The target is a DUF6960 family protein from Saezia sanguinis: MSEFSKNAFGTCVWNPAQGLELVHSESQATFPQFSVRIFRWIHADAEWLTLQYGDDVYKVKPQIFKAVPAPKFVLGEKVFVQRKKQAGNIVFMGWHFKHKHLVFLIAFDEKNHLVYILRVN

The starting binder is a nanobody, numbered sequentially rather than by an antibody scheme: QVQLVESGGGLVQPGGSLRLSCAASGSTSSVNAYGWYRQAPGEQRESVASMNTGGITSYADSVKGRFTISRDNAKNTVALQMNSLKPEDTAVYYCHALRQTGILNYRYWGQGTQVTVSS

Folding the sequences together gives this model.
Amino acid sequence: MSEFSKNAFGTCVWNPAQGLELVHSESQATFPQFSVRIFRWIHADAEWLTLQYGDDVYKVKPQIFKAVPAPKFVLGEKVFVQRKKQAGNIVFMGWHFKHKHLVFLIAFDEKNHLVYILRVN
Amino acid sequence: QVQLVESGGGLVQPGGSLRLSCAASGSTSSVNAYGWYRQAPGEQRESVASMNTGGITSYADSVKGRFTISRDNAKNTVALQMNSLKPEDTAVYYCHALRQTGILNYRYWGQGTQVTVSS
């Protein structure tokens, strides 16, 4: 079964010991292992989901994709952080498995040296 | 910081072979994967081959069975053996290093080496 949704978001916690075949051979060398990142599902065919995280695209088997609530922000989005009185960019989007909420990292400089962690219930 | 220097590009006839090499220096112990990308005139840069520290490789469909990525950890080099070359393989080839933290990616690029496949 294939289902396409441009707005679906989810986690893919994976490492090679779970099975190399769960990640497409073209993605196996670079797909993040043990990752809490939230990927965007952008395409699907009979066998593979195509996932996006920023500028990176990967193909995985549907069984490792676990949906999460749709995030309010997307990677690369400029946001104003009231507590810091500064604008920054979203550079990371992840899932906190214990508390079951989204976590964003906001960078205030191009080198990501000055960052703020935002937790969203 | 990671510095990457490519070599081995050149002109070759269709059906021929080339071996590209990339010397890596700097903070290389933190690199998770090395790879090769290519860019033809008027095209976007595309991934060709990658290898991670665990030895897992990835190849673009257009090069599978013809190209082989390999690594010599002692010399901090990564190589791309290119066989059965076709005119459509003509491009500038870039060595690429990926350093992944649990949160952020850092990417490093060589200056590129030209590969031309022509009669």
């Amino acid at each position: 079964m294939s289902e396409f949704s441009k707005n679906a978001f989810g986690t893919c916690v994976w490492n090679p010991a779970q099975g190399l075949e769960l990640v497409h051979s073209e993605s196996q060398a670079t797909f993040p292992q043990f990752s809490v990142r939230i990927f965007r599902w952008i395409h699907a065919d009979a066998e593979w989901l195509t996932l996006q995280y920023g500028d990176d695209v990967y193909k995985v088997k549907p069984q490792i994709f676990k949906a999460v609530p749709a995030p309010k922000f997307v990677l690369g989005e400029k946001v104003f952080v009231q507590r810091k009185k500064q604008a920054g960019n979203i550079v990371f989007m992840g899932w906190h498995f214990k508390h079951k909420h989204l976590v964003f990292l906001i960078a205030f400089d191009e080198k990501n040296h000055l960052v703020y962690i935002l937790r969203v219930n | 910081q990671v510095q990457l220097v490519e070599s081995g590009g050149g002109l070759v006839q269709p059906g021929g072979s080339l071996r590209l090499s990339c010397a890596a220096s700097g903070s290389t112990s933190s690199v998770n994967a090395y790879g090769w990308y290519r860019q033809a005139p008027g095209e976007q840069r595309e991934s060709v081959a990658s290898m991670n520290t665990g030895g897992i490789t990835s190849y673009a469909d257009s090069v599978k069975g013809r190209f082989t990525i390999s690594r010599d950890n002692a010399k901090n080099t990564v190589a791309l053996q290119m066989n059965s070359l076709k005119p459509e393989d003509t491009a500038v080839y870039y060595c690429h290093a990926l350093r992944q933290t649990g949160i952020l990616n850092y990417r490093y690029w060589g200056q590129g080496t030209q590969v031309t496949v022509s009669s």

All structures here are computed rather than measured, so read every effect on binding as a prediction.

What does G102→E, in the binder's CDR3 loop, do to binding? Predicted binding stays about the same. Glycine only grazes target R37 and F92, and glutamate does no more, forming no salt bridge with the arginine. A few contacts appear elsewhere in the loop without a clear benefit, so the starting design remains the current lead.

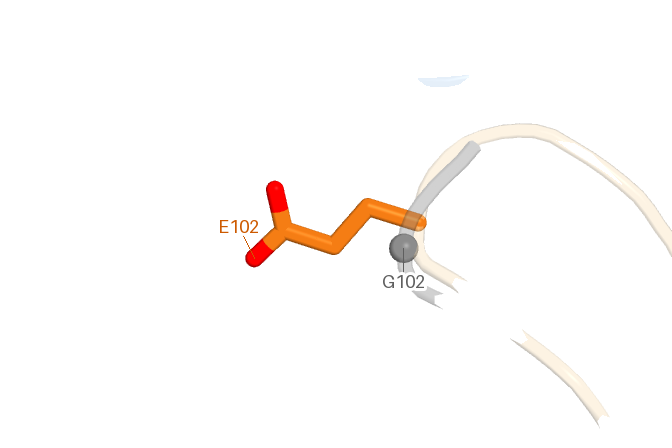
G102→E is shown with the old side chain gray and the new one orange; target residues, blue in these close-ups, are too distant to be drawn here. Only one of the repeated predictions is pictured each time, with dashes for its possible hydrogen bonds; a bond that most other predictions lack is treated as absent in the text.

How does the binder respond to R107→H, farther along CDR3? The model finds it about as likely to bind as before, and the mutation is not kept. Arginine forms a salt bridge with target D56, and histidine hydrogen-bonds to the same residue. That substitute, along with new contacts from binder T101, I103 and N105, may offset the lost charge pairing.

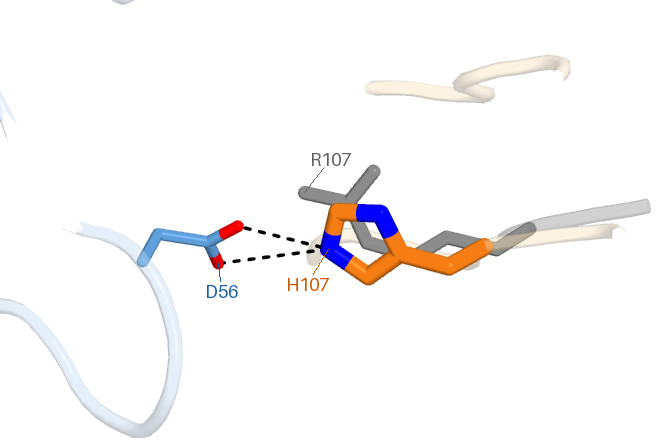
R107→H is shown beside target D56.

What follows from I103→F in CDR3? Predicted binding is essentially unchanged, and the current lead stays. Isoleucine rests against target F92, while the larger phenylalanine reaches both F92 and L105. This hydrophobic patch seems to have room for a ring, although the added contact brings no evident advantage.

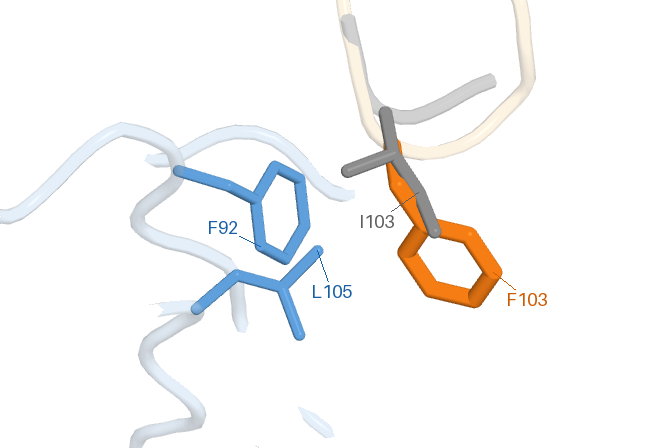
I103→F is shown with target F92 and L105.

How does the CDR3 pair Q100→R + I103→Y fare? This variant is predicted to bind better and becomes the current lead. Arginine keeps glutamine's hydrogen bond to the backbone of target T30 and adds packing against P32, despite lying near the like charge of target R37. Tyrosine extends the contact at 103 from target F92 to L105, and its backbone hydrogen-bonds to R37. Broader packing plausibly helps, but the mutations arrive together and neither can take the credit alone.

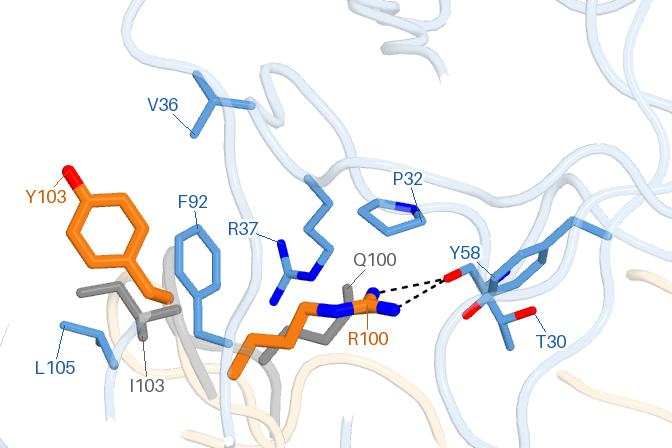
Q100→R + I103→Y is shown among target residues including T30, P32, R37, F92 and L105.

What happens with G102→F in CDR3? By the model, the variant is more likely to bind, and F102 joins R100 and Y103 in the current lead. Where glycine only brushes target R37, phenylalanine packs against V36. Neighboring contacts shift too: binder R100 now lies against target R37, binder L104 gains contact with target L105, and the backbone hydrogen bond to R37 passes from binder Y103 to T101. Since glutamate here made no difference in the starting design, the benefit probably comes from hydrophobic contact rather than simply from replacing glycine.

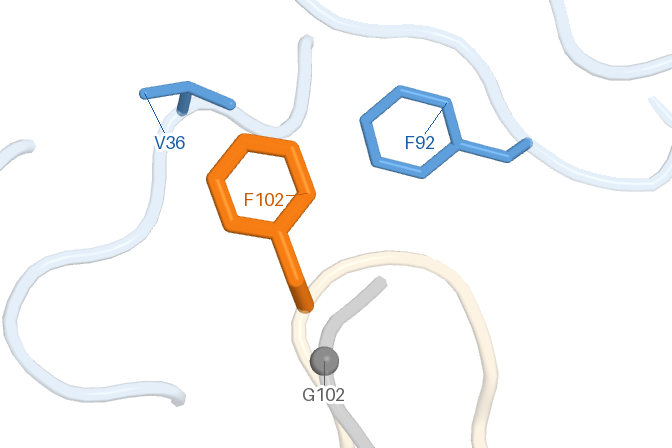
G102→F is shown with target V36 and F92.

What is the effect of T28→I + R100→Q + L104→G, spanning CDR1 and CDR3? The variant is predicted to bind much worse and is dropped. Binder position 28 has no stable target contact either way. Glutamine at 100 keeps the bond to target T30 but gives up packing on P32 and R37 and a hydrogen bond to Y58. Glycine at 104 removes the leucine that sits against target V91, L105 and N112, and binder F102 and Y103 lose their respective contacts with V36 and F92. The CDR3 mutations are the likely cause, in unknown shares.

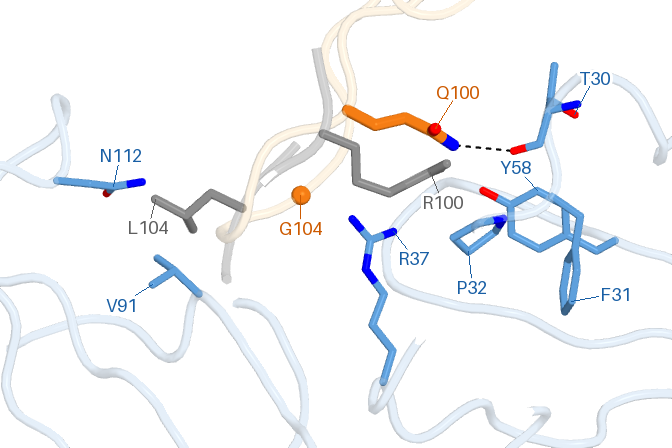
R100→Q and L104→G are shown with target residues including T30, P32, R37, V91 and N112.

Where does I56→T + R100→Y, in CDR2 and CDR3, leave the design? It is far less likely to bind, by the model, so the current lead stands. Isoleucine at 56 touches target P16, L20 and Q28, whereas the smaller, more polar threonine keeps only Q28. Tyrosine at 100 still meets target P32 but lacks arginine's hydrogen bonds to T30 and Y58 and its packing on R37. Both loops lose contacts, and this variant cannot separate their effects.

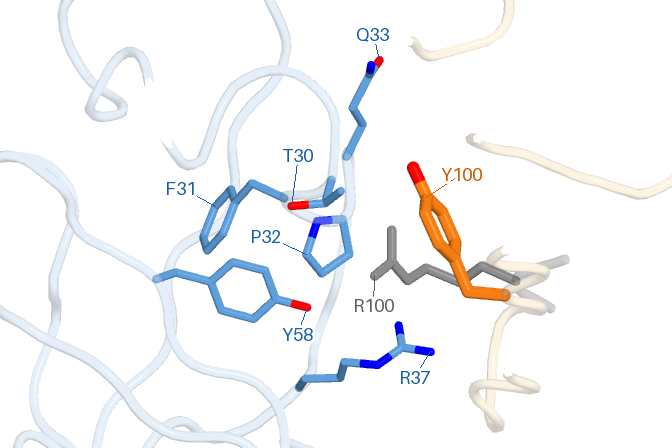
R100→Y is shown with target T30, F31, P32, Q33, R37 and Y58.

What comes of L98→A, near the start of CDR3? Predicted binding is worse, and leucine stays. It makes only glancing contact with target T30, and alanine makes no lasting contact at all. So small a difference does not explain the result, though leucine might help support the shape of the loop.

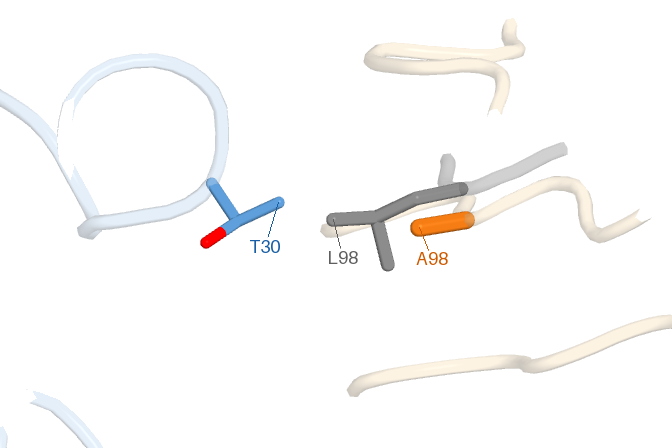
L98→A is shown near target T30.

How does M51→S + I56→D + S58→G, all in CDR2, compare with the current lead? It is predicted to bind much worse and is set aside. Position 51 skims target A29 with either side chain. Aspartate at 56 loses isoleucine's packing against target P16, L20 and Q28, placing a charge beside a largely nonpolar patch. Glycine at 58 lacks serine's hydrogen bonds to the backbone of target S25, Q28 and A29. Binder Y59 gains backbone hydrogen bonds to target S25 and E26, but these apparently cannot make up the difference.

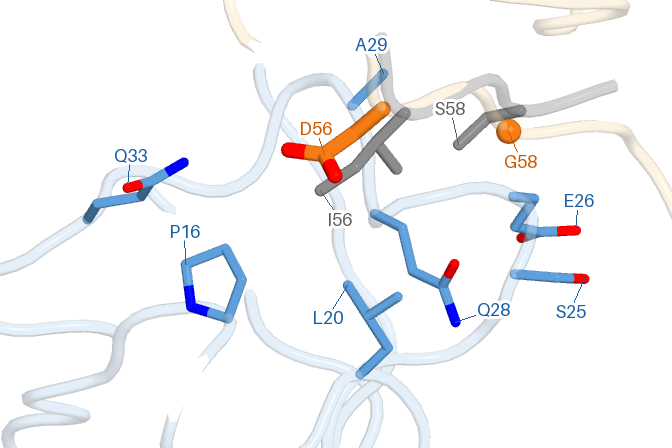
I56→D and S58→G are shown with target residues including P16, L20, S25, Q28 and A29.

What if R100→Q + Y103→I restores two starting residues while F102 remains? The model makes binding far less likely, and the current lead is retained. Isoleucine reaches target F92 and L105 here, just as tyrosine does. Glutamine holds the bond to target T30 but loses arginine's contacts with P32, R37 and Y58. The contacts therefore point to position 100, although the paired mutations leave that an inference.

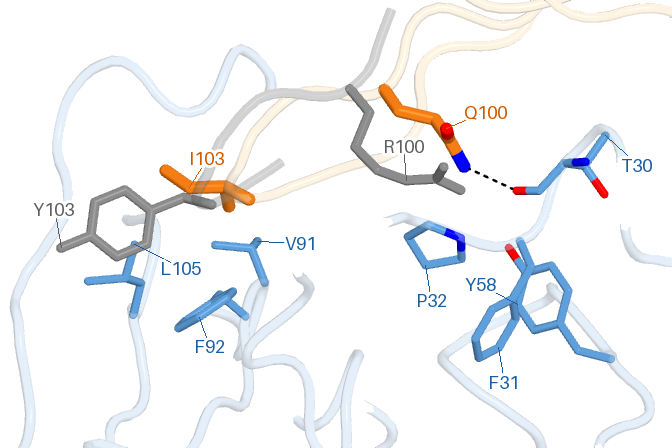
R100→Q + Y103→I is shown with target residues including T30, P32, Y58, F92 and L105.

What does R100→Y do by itself? This variant is predicted to bind much worse, so arginine stays. The ring keeps contact with target P32, but the hydrogen bonds to T30 and Y58 and the packing on R37 disappear. Binder N52 also loses a hydrogen bond to the backbone of target A29. This mutation alone could thus account for the large drop with I56→T + R100→Y, leaving the cost of threonine unknown.

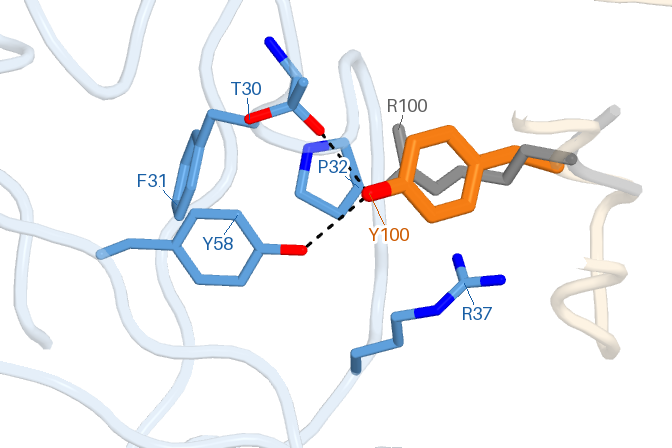
R100→Y is shown with target T30, F31, P32, R37 and Y58.

How does Y103→E in CDR3 turn out? The variant is less likely to bind, by the model, and is not carried forward. Glutamate gains a salt bridge with target R37 and hydrogen bonds to S35 and the V36 backbone, keeping contact with F92 but not L105. Meanwhile, binder F102 comes off target V36, and binder R100 and T101 lose contacts with R37. New polar bonds must repay the cost of shedding water, and these seem not to outweigh the packing they displace.

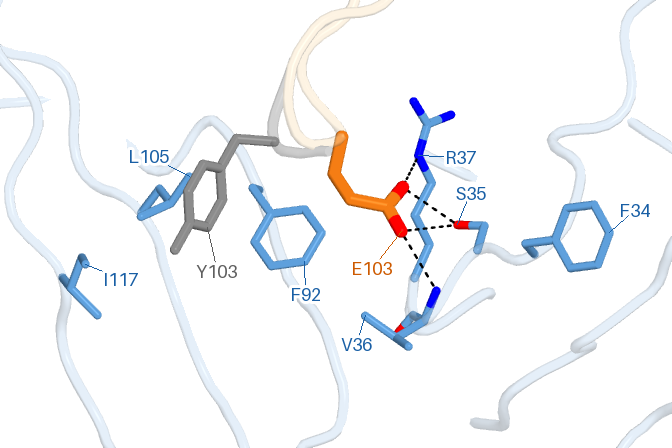
Y103→E is shown with target residues including S35, V36, R37, F92 and L105.

What about R100→W in the same loop? Predicted binding is much worse, and the current lead is unchanged. Like tyrosine, tryptophan lies against target P32 while giving up arginine's contacts with T30, R37 and Y58, and binder N52 again loses its bond to target A29. A larger ring appears to be no substitute for a long, flexible hydrogen-bond donor.

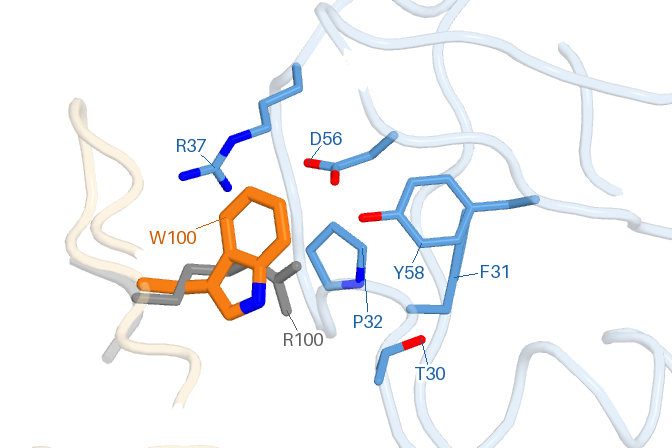
R100→W is shown with target T30, F31, P32, R37, D56 and Y58.

What results from I56→V + S58→L + R100→E, across CDR2 and CDR3? By the model, this variant is far less likely to bind, and it is discarded. It cannot be placed reliably on the target, so its new contacts are unknown. The mutations shorten the side chain facing target P16 and L20, remove a hydroxyl that bonds to the target backbone, and reverse the charge beside target T30 and P32. Any of these could contribute.

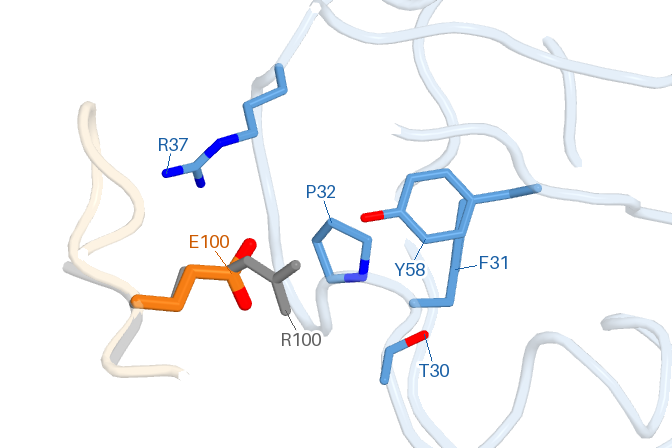
R100→E is shown with the variant overlaid on the earlier design's pose, near target T30, F31, P32, R37 and Y58.

How does T28→I + G54→D + N105→D, one mutation in each CDR, perform? It is predicted to bind better, and all three mutations enter the current lead. Binder position 28 still has no steady contact, and D54 only just reaches target Q33. At binder position 105, a hydrogen bond to target R37 becomes a salt bridge, though the aspartate also sits near the like charge of target D56. That bridge is the most plausible source of the gain, but no variant isolates it. Binder R100 loses its hydrogen bond to target Y58, suggesting that this bond is dispensable.

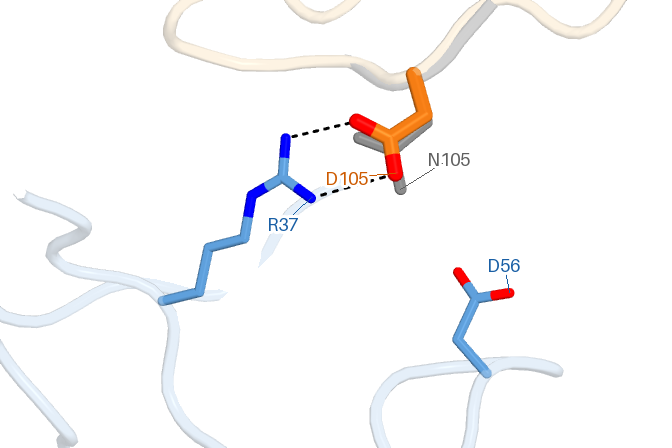
N105→D is shown with target R37 and D56.

What does R100→F do in this setting? The variant is predicted to bind much worse and is not adopted. Phenylalanine preserves the packing against target P32 and removes a positive charge near R37, but its side chain cannot hydrogen-bond to the T30 backbone. All three aromatic replacements lose this bond, which supports the inference that it matters.

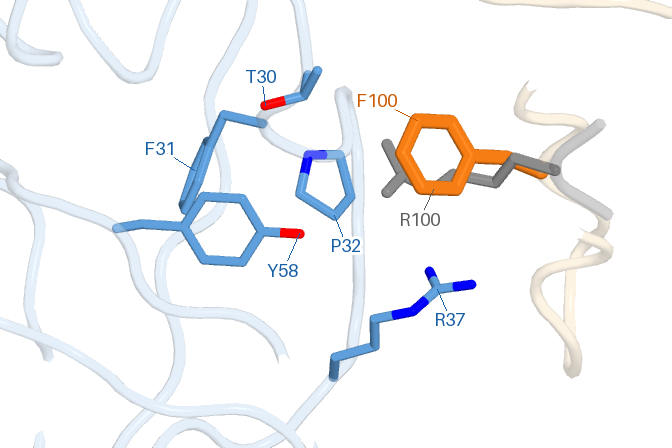
R100→F is shown with target T30, F31, P32, R37 and Y58.

How does the binder take S58→A + T101→S + R107→H, in CDR2 and CDR3? It becomes less likely to bind, by the model, and the current lead holds. Alanine still touches target E26 but loses serine's hydrogen bonds to the S25, Q28 and A29 backbone, and binder D61 loses its backbone bond to E26. Position 101 grazes target R37 either way, while histidine at 107 trades the salt bridge with target D56 for a faint contact. R107→H alone was neutral earlier, which casts suspicion on S58→A, although histidine then kept a hydrogen bond that it lacks here.

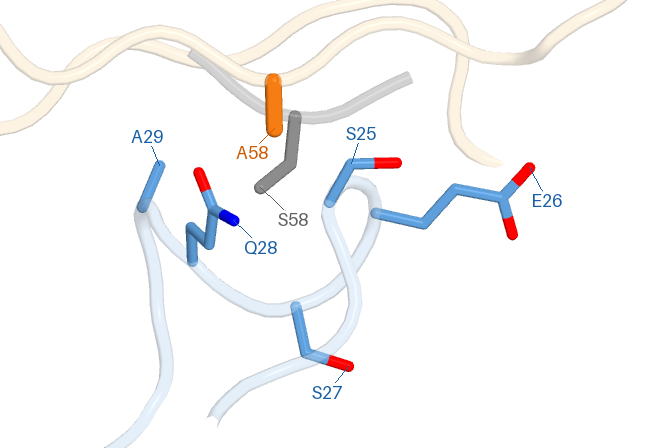
S58→A is shown with target S25, E26, S27, Q28 and A29.

The best design overall carries T28→I + G54→D + Q100→R + G102→F + I103→Y + N105→D. It is predicted to bind much better than the starting nanobody, and its interface is modelled with confidence. Its sequence is: QVQLVESGGGLVQPGGSLRLSCAASGSISSVNAYGWYRQAPGEQRESVASMNTDGITSYADSVKGRFTISRDNAKNTVALQMNSLKPEDTAVYYCHALRRTFYLDYRYWGQGTQVTVSS

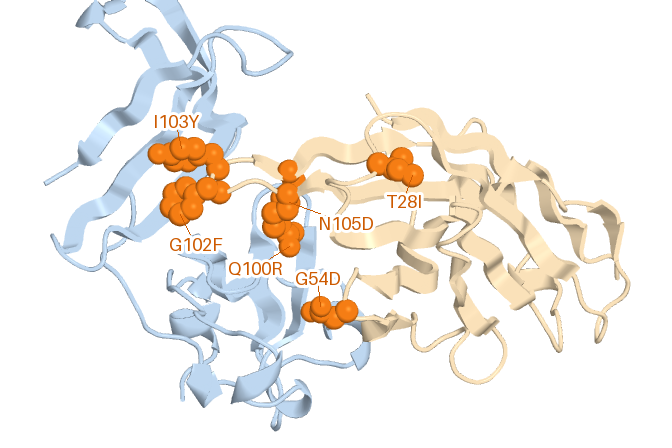
The whole final complex is shown with the target pale blue, the binder pale orange and the side chains that differ from the start as orange spheres.

Against this target, the predictions favor a CDR3 that combines hydrophobic packing with a few well-placed polar bonds. Binder position 100 does best with arginine, which both bonds to the target's T30 backbone and packs against P32; glutamine manages only the first and aromatic residues only the second. Large, mostly nonpolar side chains suit the stretch that follows, with binder F102 on target V36, Y103 on target F92 and L105, and L104 on target V91, L105 and N112. Aspartate at binder 105 appears to suit target R37, while binder 107 can meet target D56 with arginine or, at least in the starting design, histidine.

In CDR2, the predictions favor a hydrophobic I56 against target P16 and L20 and a small hydrogen-bonding S58 against the target backbone, though the evidence for both comes from combined mutations. They argue against rings at binder 100, glutamate at 103 and alanine at 98 and, less directly, against trimming the side chains at 56, 58 and 104.